Mutational analysis of a minibinder against a dTDP-4-dehydrorhamnose 3,5-epimerase

The surface covered by the binder consisted of an exposed strand edge, an adjoining loop and a helix near the target's C-terminus, and it mixed charged side chains with aromatic and aliphatic ones. The target was a dTDP-4-dehydrorhamnose 3,5-epimerase from the Patescibacteria group, possibly one domain of that protein, and the binder was an 81-residue minibinder. All target–binder complexes were computer models, so the outcomes drawn from them were predictions rather than measurements.

Target sequence: MKKEIAKKVLTKDSSGRENGFLLEILKSLDGKKTEVYLISATPKSSKGFHLHRRRASRYVCVRGSVRVTGYEFRNGAWEREVITLDSIGDSLYIPTNVATLIENIGEEDVWLINCPIPAYDSQDKDEQVEYSLDELKKGVRK

Starting binder sequence: GKSISLSDLKENFNLSPDFLASIQSAIDSMKARKAAGEVSSDDEENTIELFASVTSKKSGKKFAAAHRQYPDSSEVEIEEV

Backbone model:
Amino acid sequence: MKKEIAKKVLTKDSSGRENGFLLEILKSLDGKKTEVYLISATPKSSKGFHLHRRRASRYVCVRGSVRVTGYEFRNGAWEREVITLDSIGDSLYIPTNVATLIENIGEEDVWLINCPIPAYDSQDKDEQVEYSLDELKKGVRK
Amino acid sequence: GKSISLSDLKENFNLSPDFLASIQSAIDSMKARKAAGEVSSDDEENTIELFASVTSKKSGKKFAAAHRQYPDSSEVEIEEV
Repeated sequence: MKKEIAKKVLTKDSSGRENGFLLEILKSLDGKKTEVYLISATPKSSKGFHLHRRRASRYVCVRGSVRVTGYEFRNGAWEREVITLDSIGDSLYIPTNVATLIENIGEEDVWLINCPIPAYDSQDKDEQVEYSLDELKKGVRK
Repeated sequence: GKSISLSDLKENFNLSPDFLASIQSAIDSMKARKAAGEVSSDDEENTIELFASVTSKKSGKKFAAAHRQYPDSSEVEIEEV
């Protein structure tokens, strides 16, 4: 997984006074079909582990703090990486074949923008795979 | 699971060359982060964890191995599956 910072541009009125910002969530340059989701997680909740075989994803944090745990099978092992998104515009690229858990370890709702590439295809029945931590610990590959 | 040393893991279990390379890569990555001062306030970010299936050299039985790499130390857990 790769942590990045989404492009943030402070905006001004005609008098030069600050009046907000723009946050670049997604810039599609390759013409691939995509979708954009808002994901919420309530305090102390978790989602996953979810693995996408054919869809990469980009998360952008827009509220709260989230811990993201990813397992990637490399060189004969599931390798864990943990990345926290805790500031507006903190972004995370998640490649295909990463088993991902999102945890809200805080006291407020987390809001994430999720940009999967390509978009969901209901005819692709084996695209999403669920893992438990115990399955990952045992070296299970689905 | 049972805690063992990395030396005991290498001595008593069949480890693939790829898994050995992953362990060394985890050691090198944590050393590089420490040297660069890249330490997170979340301790889970300062840990690399590897899960692999290995076999005992003596018995041929299958085990689940967990290697955890910290900046200054490592831990290994082993459990028969």

In the starting model, the binder's second strand paired with the target through backbone hydrogen bonds, from binder E49 to target R80 and from binder F51 to target W78. The preceding acidic binder loop met target R67, R80 and V82 through T84, while the binder's second helix reached target N75 and A77. A script chose the mutations, all in the binder, and each trial was built on and compared with the best design so far, the current lead.

Trial 1. A64W was far inferior to the starting design by the score. A64, in the binder's third strand, had only grazed target K137 and K138, and with tryptophan there the complex could not be modeled confidently. The large indole ring may have found too little room beside the target helix.

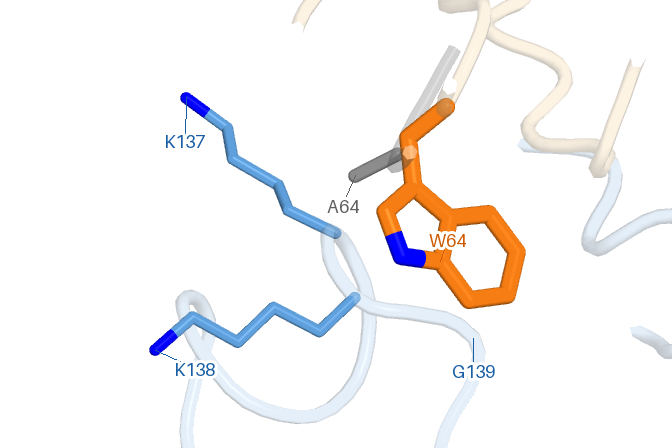
Binder mutation A64W near target K137, K138 and G139, with the old side chain in gray, the new one in orange and target residues in blue. Each close-up shows one of several predicted models, with close polar atoms joined by dashes; a bond that most other predictions lack is treated as absent in the text.

Trial 2. D18A, E44P, E45L and A64Q together scored far below the current lead, with no reliable docking arrangement. Binder D18, in the second helix, had rested on target N75, and A64 lay at the interface margin. In the binder loop, E44 had formed a salt bridge with target R80, and E45 had hydrogen-bonded to target T84. Proline and leucine side chains can supply neither interaction, a plausible cost, although no mutation was isolated.

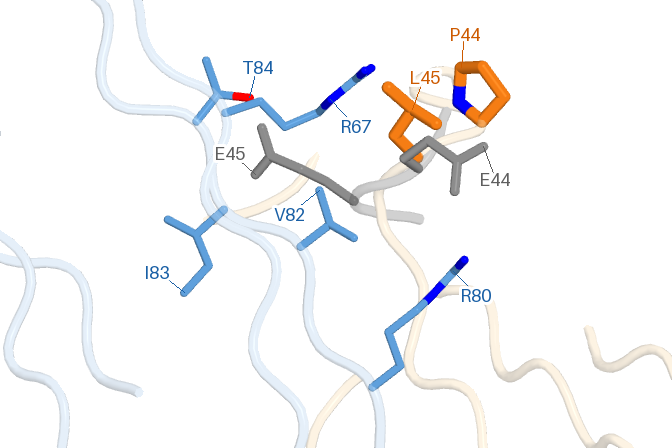
Binder E44P and E45L beside target R67, R80, V82, I83 and T84.

Trial 3. L50R gave a far inferior score. Binder L50, in the pairing strand, had packed against target E79. Arginine might have been expected to complement that glutamate, but no confident complex emerged, suggesting that an opposite charge could not replace the fit of leucine.

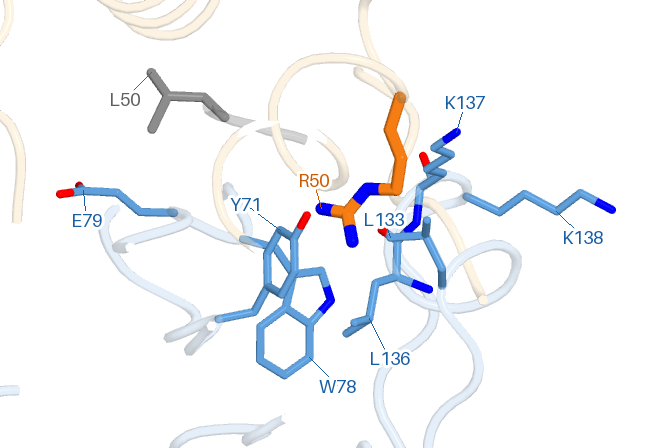
Binder L50R, laid onto the earlier design's pose, with target Y71, W78, E79 and L133, L136, K137 and K138.

Trial 4. With L50A, the design was again far inferior by the score, and its placement was uncertain. Alanine is nonpolar but probably too short to reproduce leucine's packing on target E79. Together with the arginine result, this pointed to a need for suitably sized nonpolar bulk.

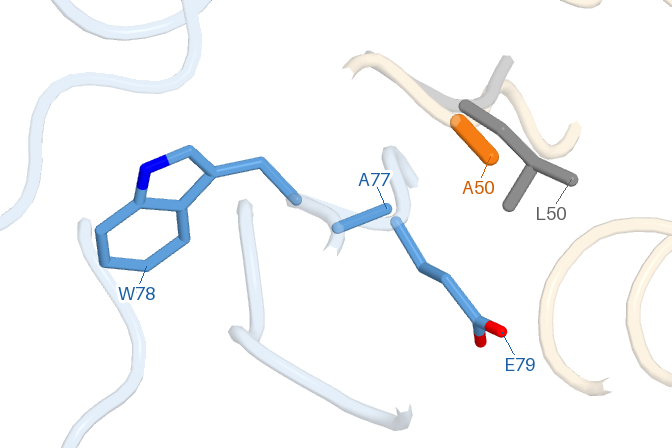
Binder L50A opposite target A77, W78 and E79.

Trial 5. V81E ranked far below the current lead. The binder's C-terminal valine had packed on target K138, whereas the glutamate variant had no dependable binding geometry. A possible salt bridge to the lysine was apparently no substitute, though the one known contact did not explain so large a decline.

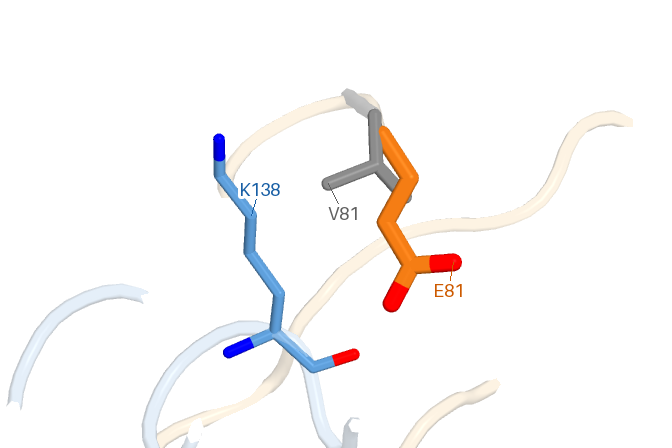
Binder V81E, laid onto the earlier design's pose, near target K138.

Trial 6. The combination of E44H, E45F and E49S was far inferior by the score and could not be docked with confidence. Besides replacing the loop glutamates that had engaged target R80 and T84, it shortened binder E49, which had hydrogen-bonded to target Y71 and formed a salt bridge with R80. Removing so much negative charge beside the target arginines may have been costly, but the individual effects were unresolved.

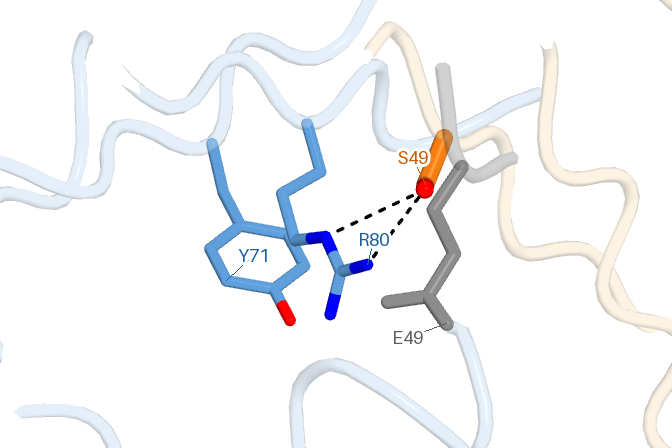
Binder E49S beside target Y71 and R80.

Trial 7. E44Q was superior by the score and became the current lead. Glutamine kept the packing on target R67 and V82 and exchanged the salt bridge with R80 for a hydrogen bond. Elsewhere, binder F51 gained packing against target L133. A neutral amide of similar size may have preserved the fit while easing repulsion within the acidic binder loop.

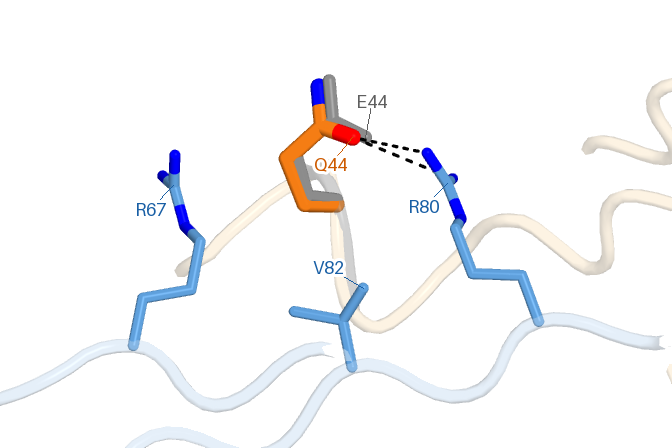
Binder E44Q among target R67, R80 and V82.

Trial 8. Adding F19L, E45Q and T47Y produced a superior score, and all three were carried forward. Binder T47 had scarcely reached target R80, whereas Y47 packed against it and hydrogen-bonded to it through both side chain and backbone. Binder position 45 left target V82, I83 and T84 to pack on R67 and hydrogen-bond to R80. In the binder's second helix, F19 had made a backbone hydrogen bond with target N75 and packed on A77; L19 only brushed them, but S22 gained a hydrogen bond to N75. Binder D42 lost its bond to target T84, and Q44 lost its R67 packing and R80 bond. Closer engagement of R80 by positions 45 and 47 may have outweighed these losses, though no single mutation could be credited.

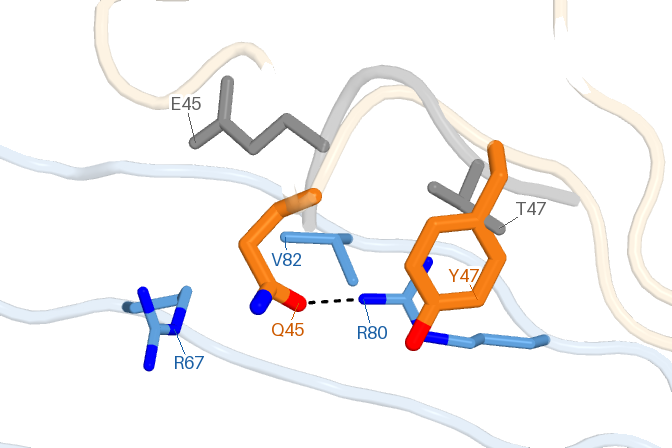
Binder E45Q and T47Y near target R67, R80 and V82, with the old binder laid onto the new pose.

Trial 9. L50I proved far inferior to the current lead by the score. Isoleucine matches leucine in size and nonpolar character, yet the packing on target E79 gave way to an uncertain complex. Because isoleucine branches closer to the backbone, the three substitutions here together suggested that leucine's particular shape mattered, whether against the target or within the binder.

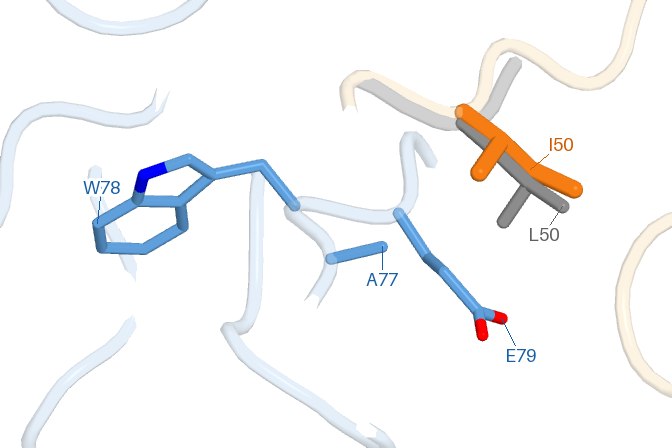
Binder L50I facing target A77, W78 and E79.

Trial 10. S22G, Q45M, I48L and E49Q jointly scored far lower, leaving no trustworthy model of the complex. Glycine removed the hydroxyl available to target N75, and methionine removed the amide available to R80. Binder I48 had only skimmed target E79 and R80, while E49 had hydrogen-bonded to Y71 and lain against R80. Weakened polar contacts were a reasonable explanation, but the mutations were not separated.

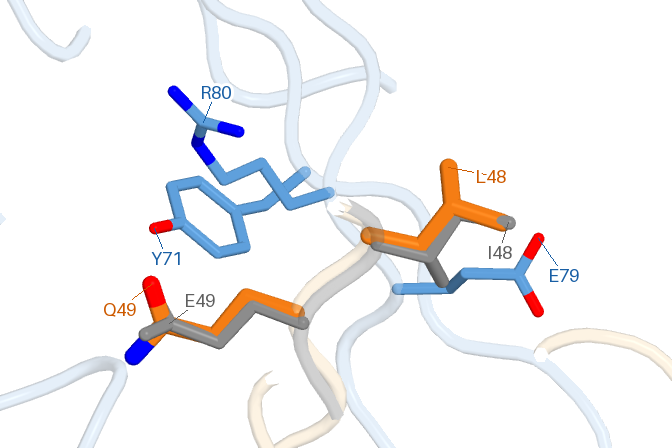
Binder I48L and E49Q, laid onto the earlier design's pose, with target Y71, E79 and R80.

Trial 11. By the score, D18T was inferior to the current lead. Threonine packed on target N75 as aspartate had, and binder A64 gained packing on target K138, so the contacts did not account for the decline. Aspartate may simply have suited this part of the binder helix better.

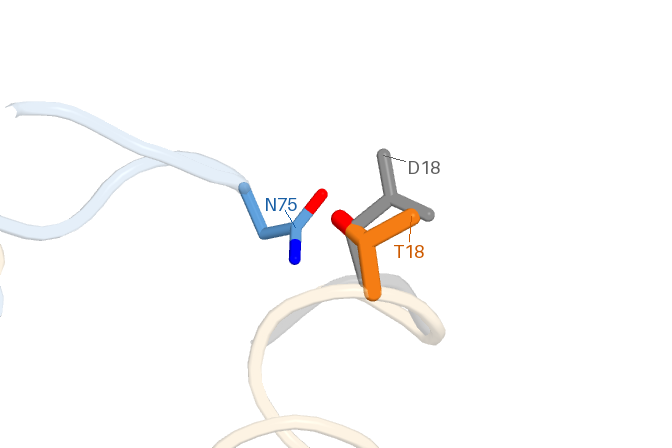
Binder D18T next to target N75.

Trial 12. I4L, Q45E, A52M and S53K together were superior by the score and formed the new current lead. The restored binder E45 kept its packing on target R67 and its backbone hydrogen bond to R80, and now formed salt bridges with both arginines. In the pairing strand, K53 packed on target G139, where serine had made no steady contact, while M52 only grazed G76 and A77 after alanine had packed on A77. Position 4, in the binder's first strand, had no stable target contact before or after. Charge complementarity at position 45 was a plausible contributor, but was not tested alone.

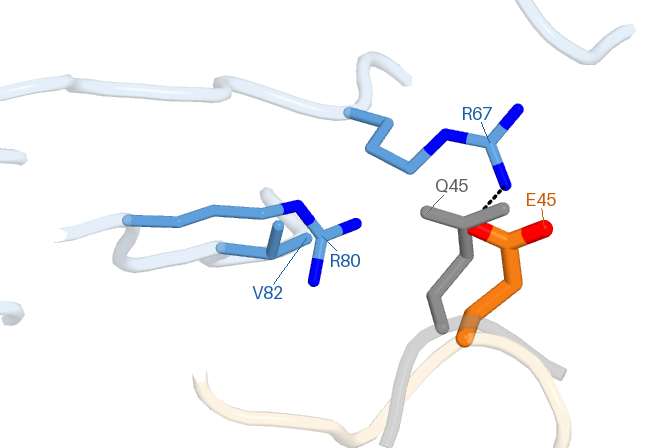
Binder Q45E with target R67, R80 and V82.

Trial 13. The variant carrying L20Q, Y47T, K53E and F63K was far inferior by the score, and its docking was unresolved. It removed the binder tyrosine that had engaged target R80 and reversed the charge of the lysine beside target G139. Binder L20 and F63 had no steady target contacts, but making them polar could have disturbed the fold. Either the interface or the fold could therefore have been responsible.

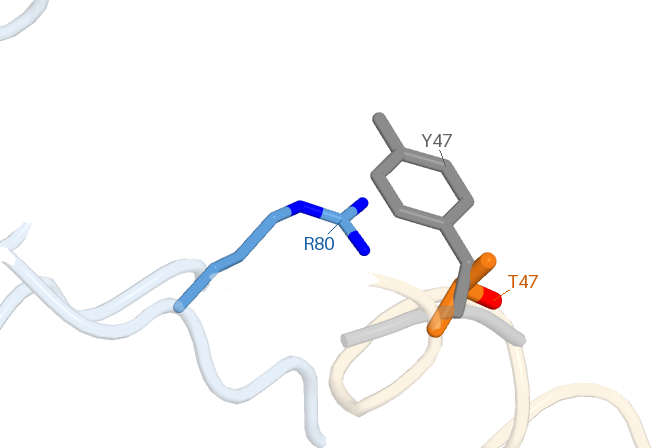
Binder Y47T, laid onto the earlier design's pose, beside target R80.

Trial 14. Binder mutation E79D was about level with the current lead and was not retained. This glutamate, in the binder's fourth strand, had made only marginal contact with target K138, and the shorter aspartate made none consistently. The contact appeared dispensable.

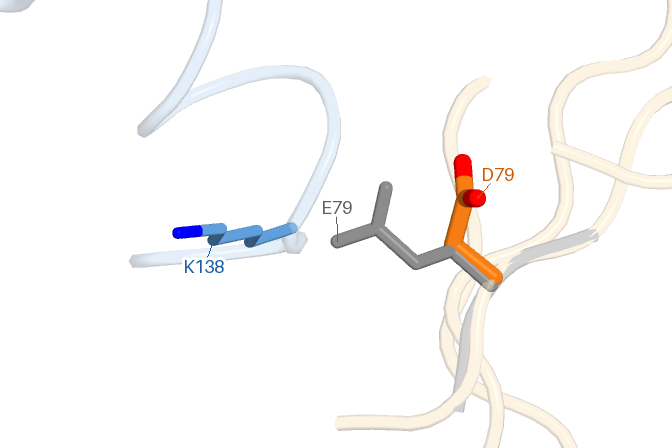
Binder E79D near target K138.

Trial 15. D18G, S22D and F51Y gave a far inferior score, with no confidently placed binder. The first two altered the helix residues facing target N75. Binder F51 had packed among target Y71, W78, L133, L136 and K137, where an added hydroxyl might have been hard to bury. Glycine could also have destabilized the binder helix, so the tyrosine could not be singled out.

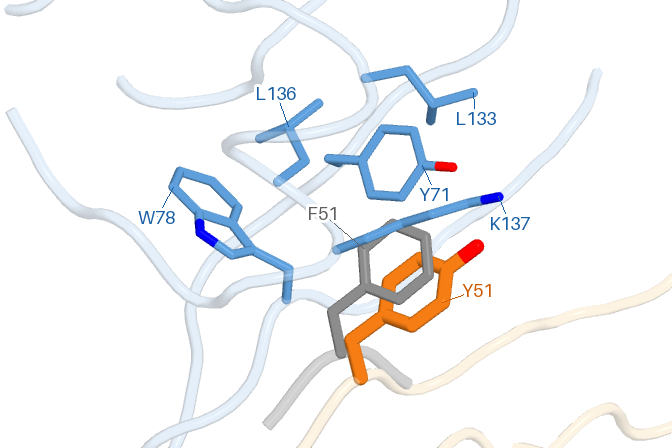
Binder F51Y among target Y71, W78, L133, L136 and K137.

Trial 16. D8E left the score essentially unchanged, and the current lead was kept. Neither side chain at this position in the binder's first helix made steady contact with the target, consistent with a neutral exchange between similar acids.

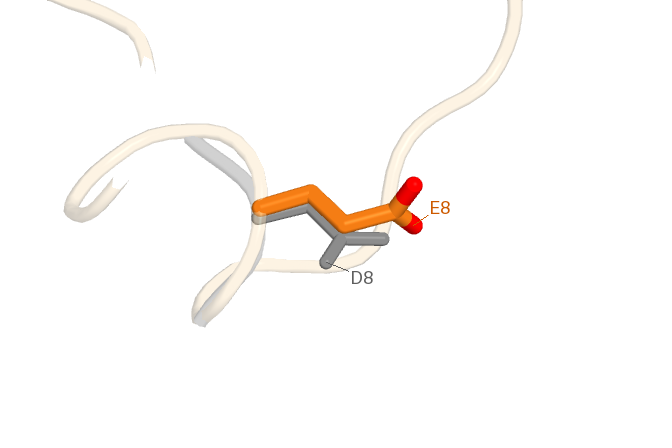
Binder D8E, with no target residue close enough to be drawn.

The best design overall came from trial 12. It was far superior to the starting design by the score and had a confidently predicted interface. It carried I4L, F19L, E44Q, T47Y, A52M and S53K, with position 45 returned to glutamate.

Final binder sequence: GKSLSLSDLKENFNLSPDLLASIQSAIDSMKARKAAGEVSSDDQENYIELFMKVTSKKSGKKFAAAHRQYPDSSEVEIEEV

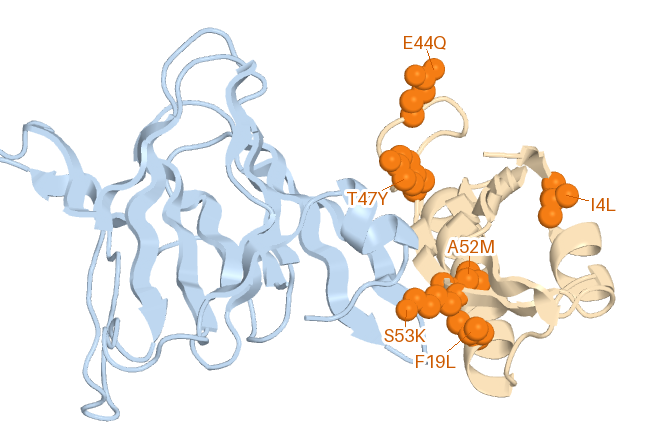
The whole final complex, with the target in pale blue, the binder in pale orange and side chains that differ from the start as orange spheres.

For this target, the predictions favored a binder strand paired with target W78 and R80, presenting phenylalanine at binder position 51 to the largely nonpolar patch of target Y71, W78, L133, L136 and K137, and leucine at 50 to target A77 and E79. Around the target arginines, the favored binder residues were an acidic E45 bridging R67 and R80, an aromatic, hydrogen-bonding Y47 against R80, a neutral Q44, and E49 bonded to target Y71. At the margins, binder D18 and S22 met target N75, L19 packed on G76 and A77, and K53 reached G139. Support for positions 19, 22, 45, 47, 49, 51 and 53 came only from modeled contacts and combined mutations. The predictions argued most directly against replacing binder L50, even with isoleucine, and against tryptophan at 64, glutamate at 81 and, less strongly, threonine at 18. An opposite charge placed beside a charged target residue was not in itself enough for a favorable prediction.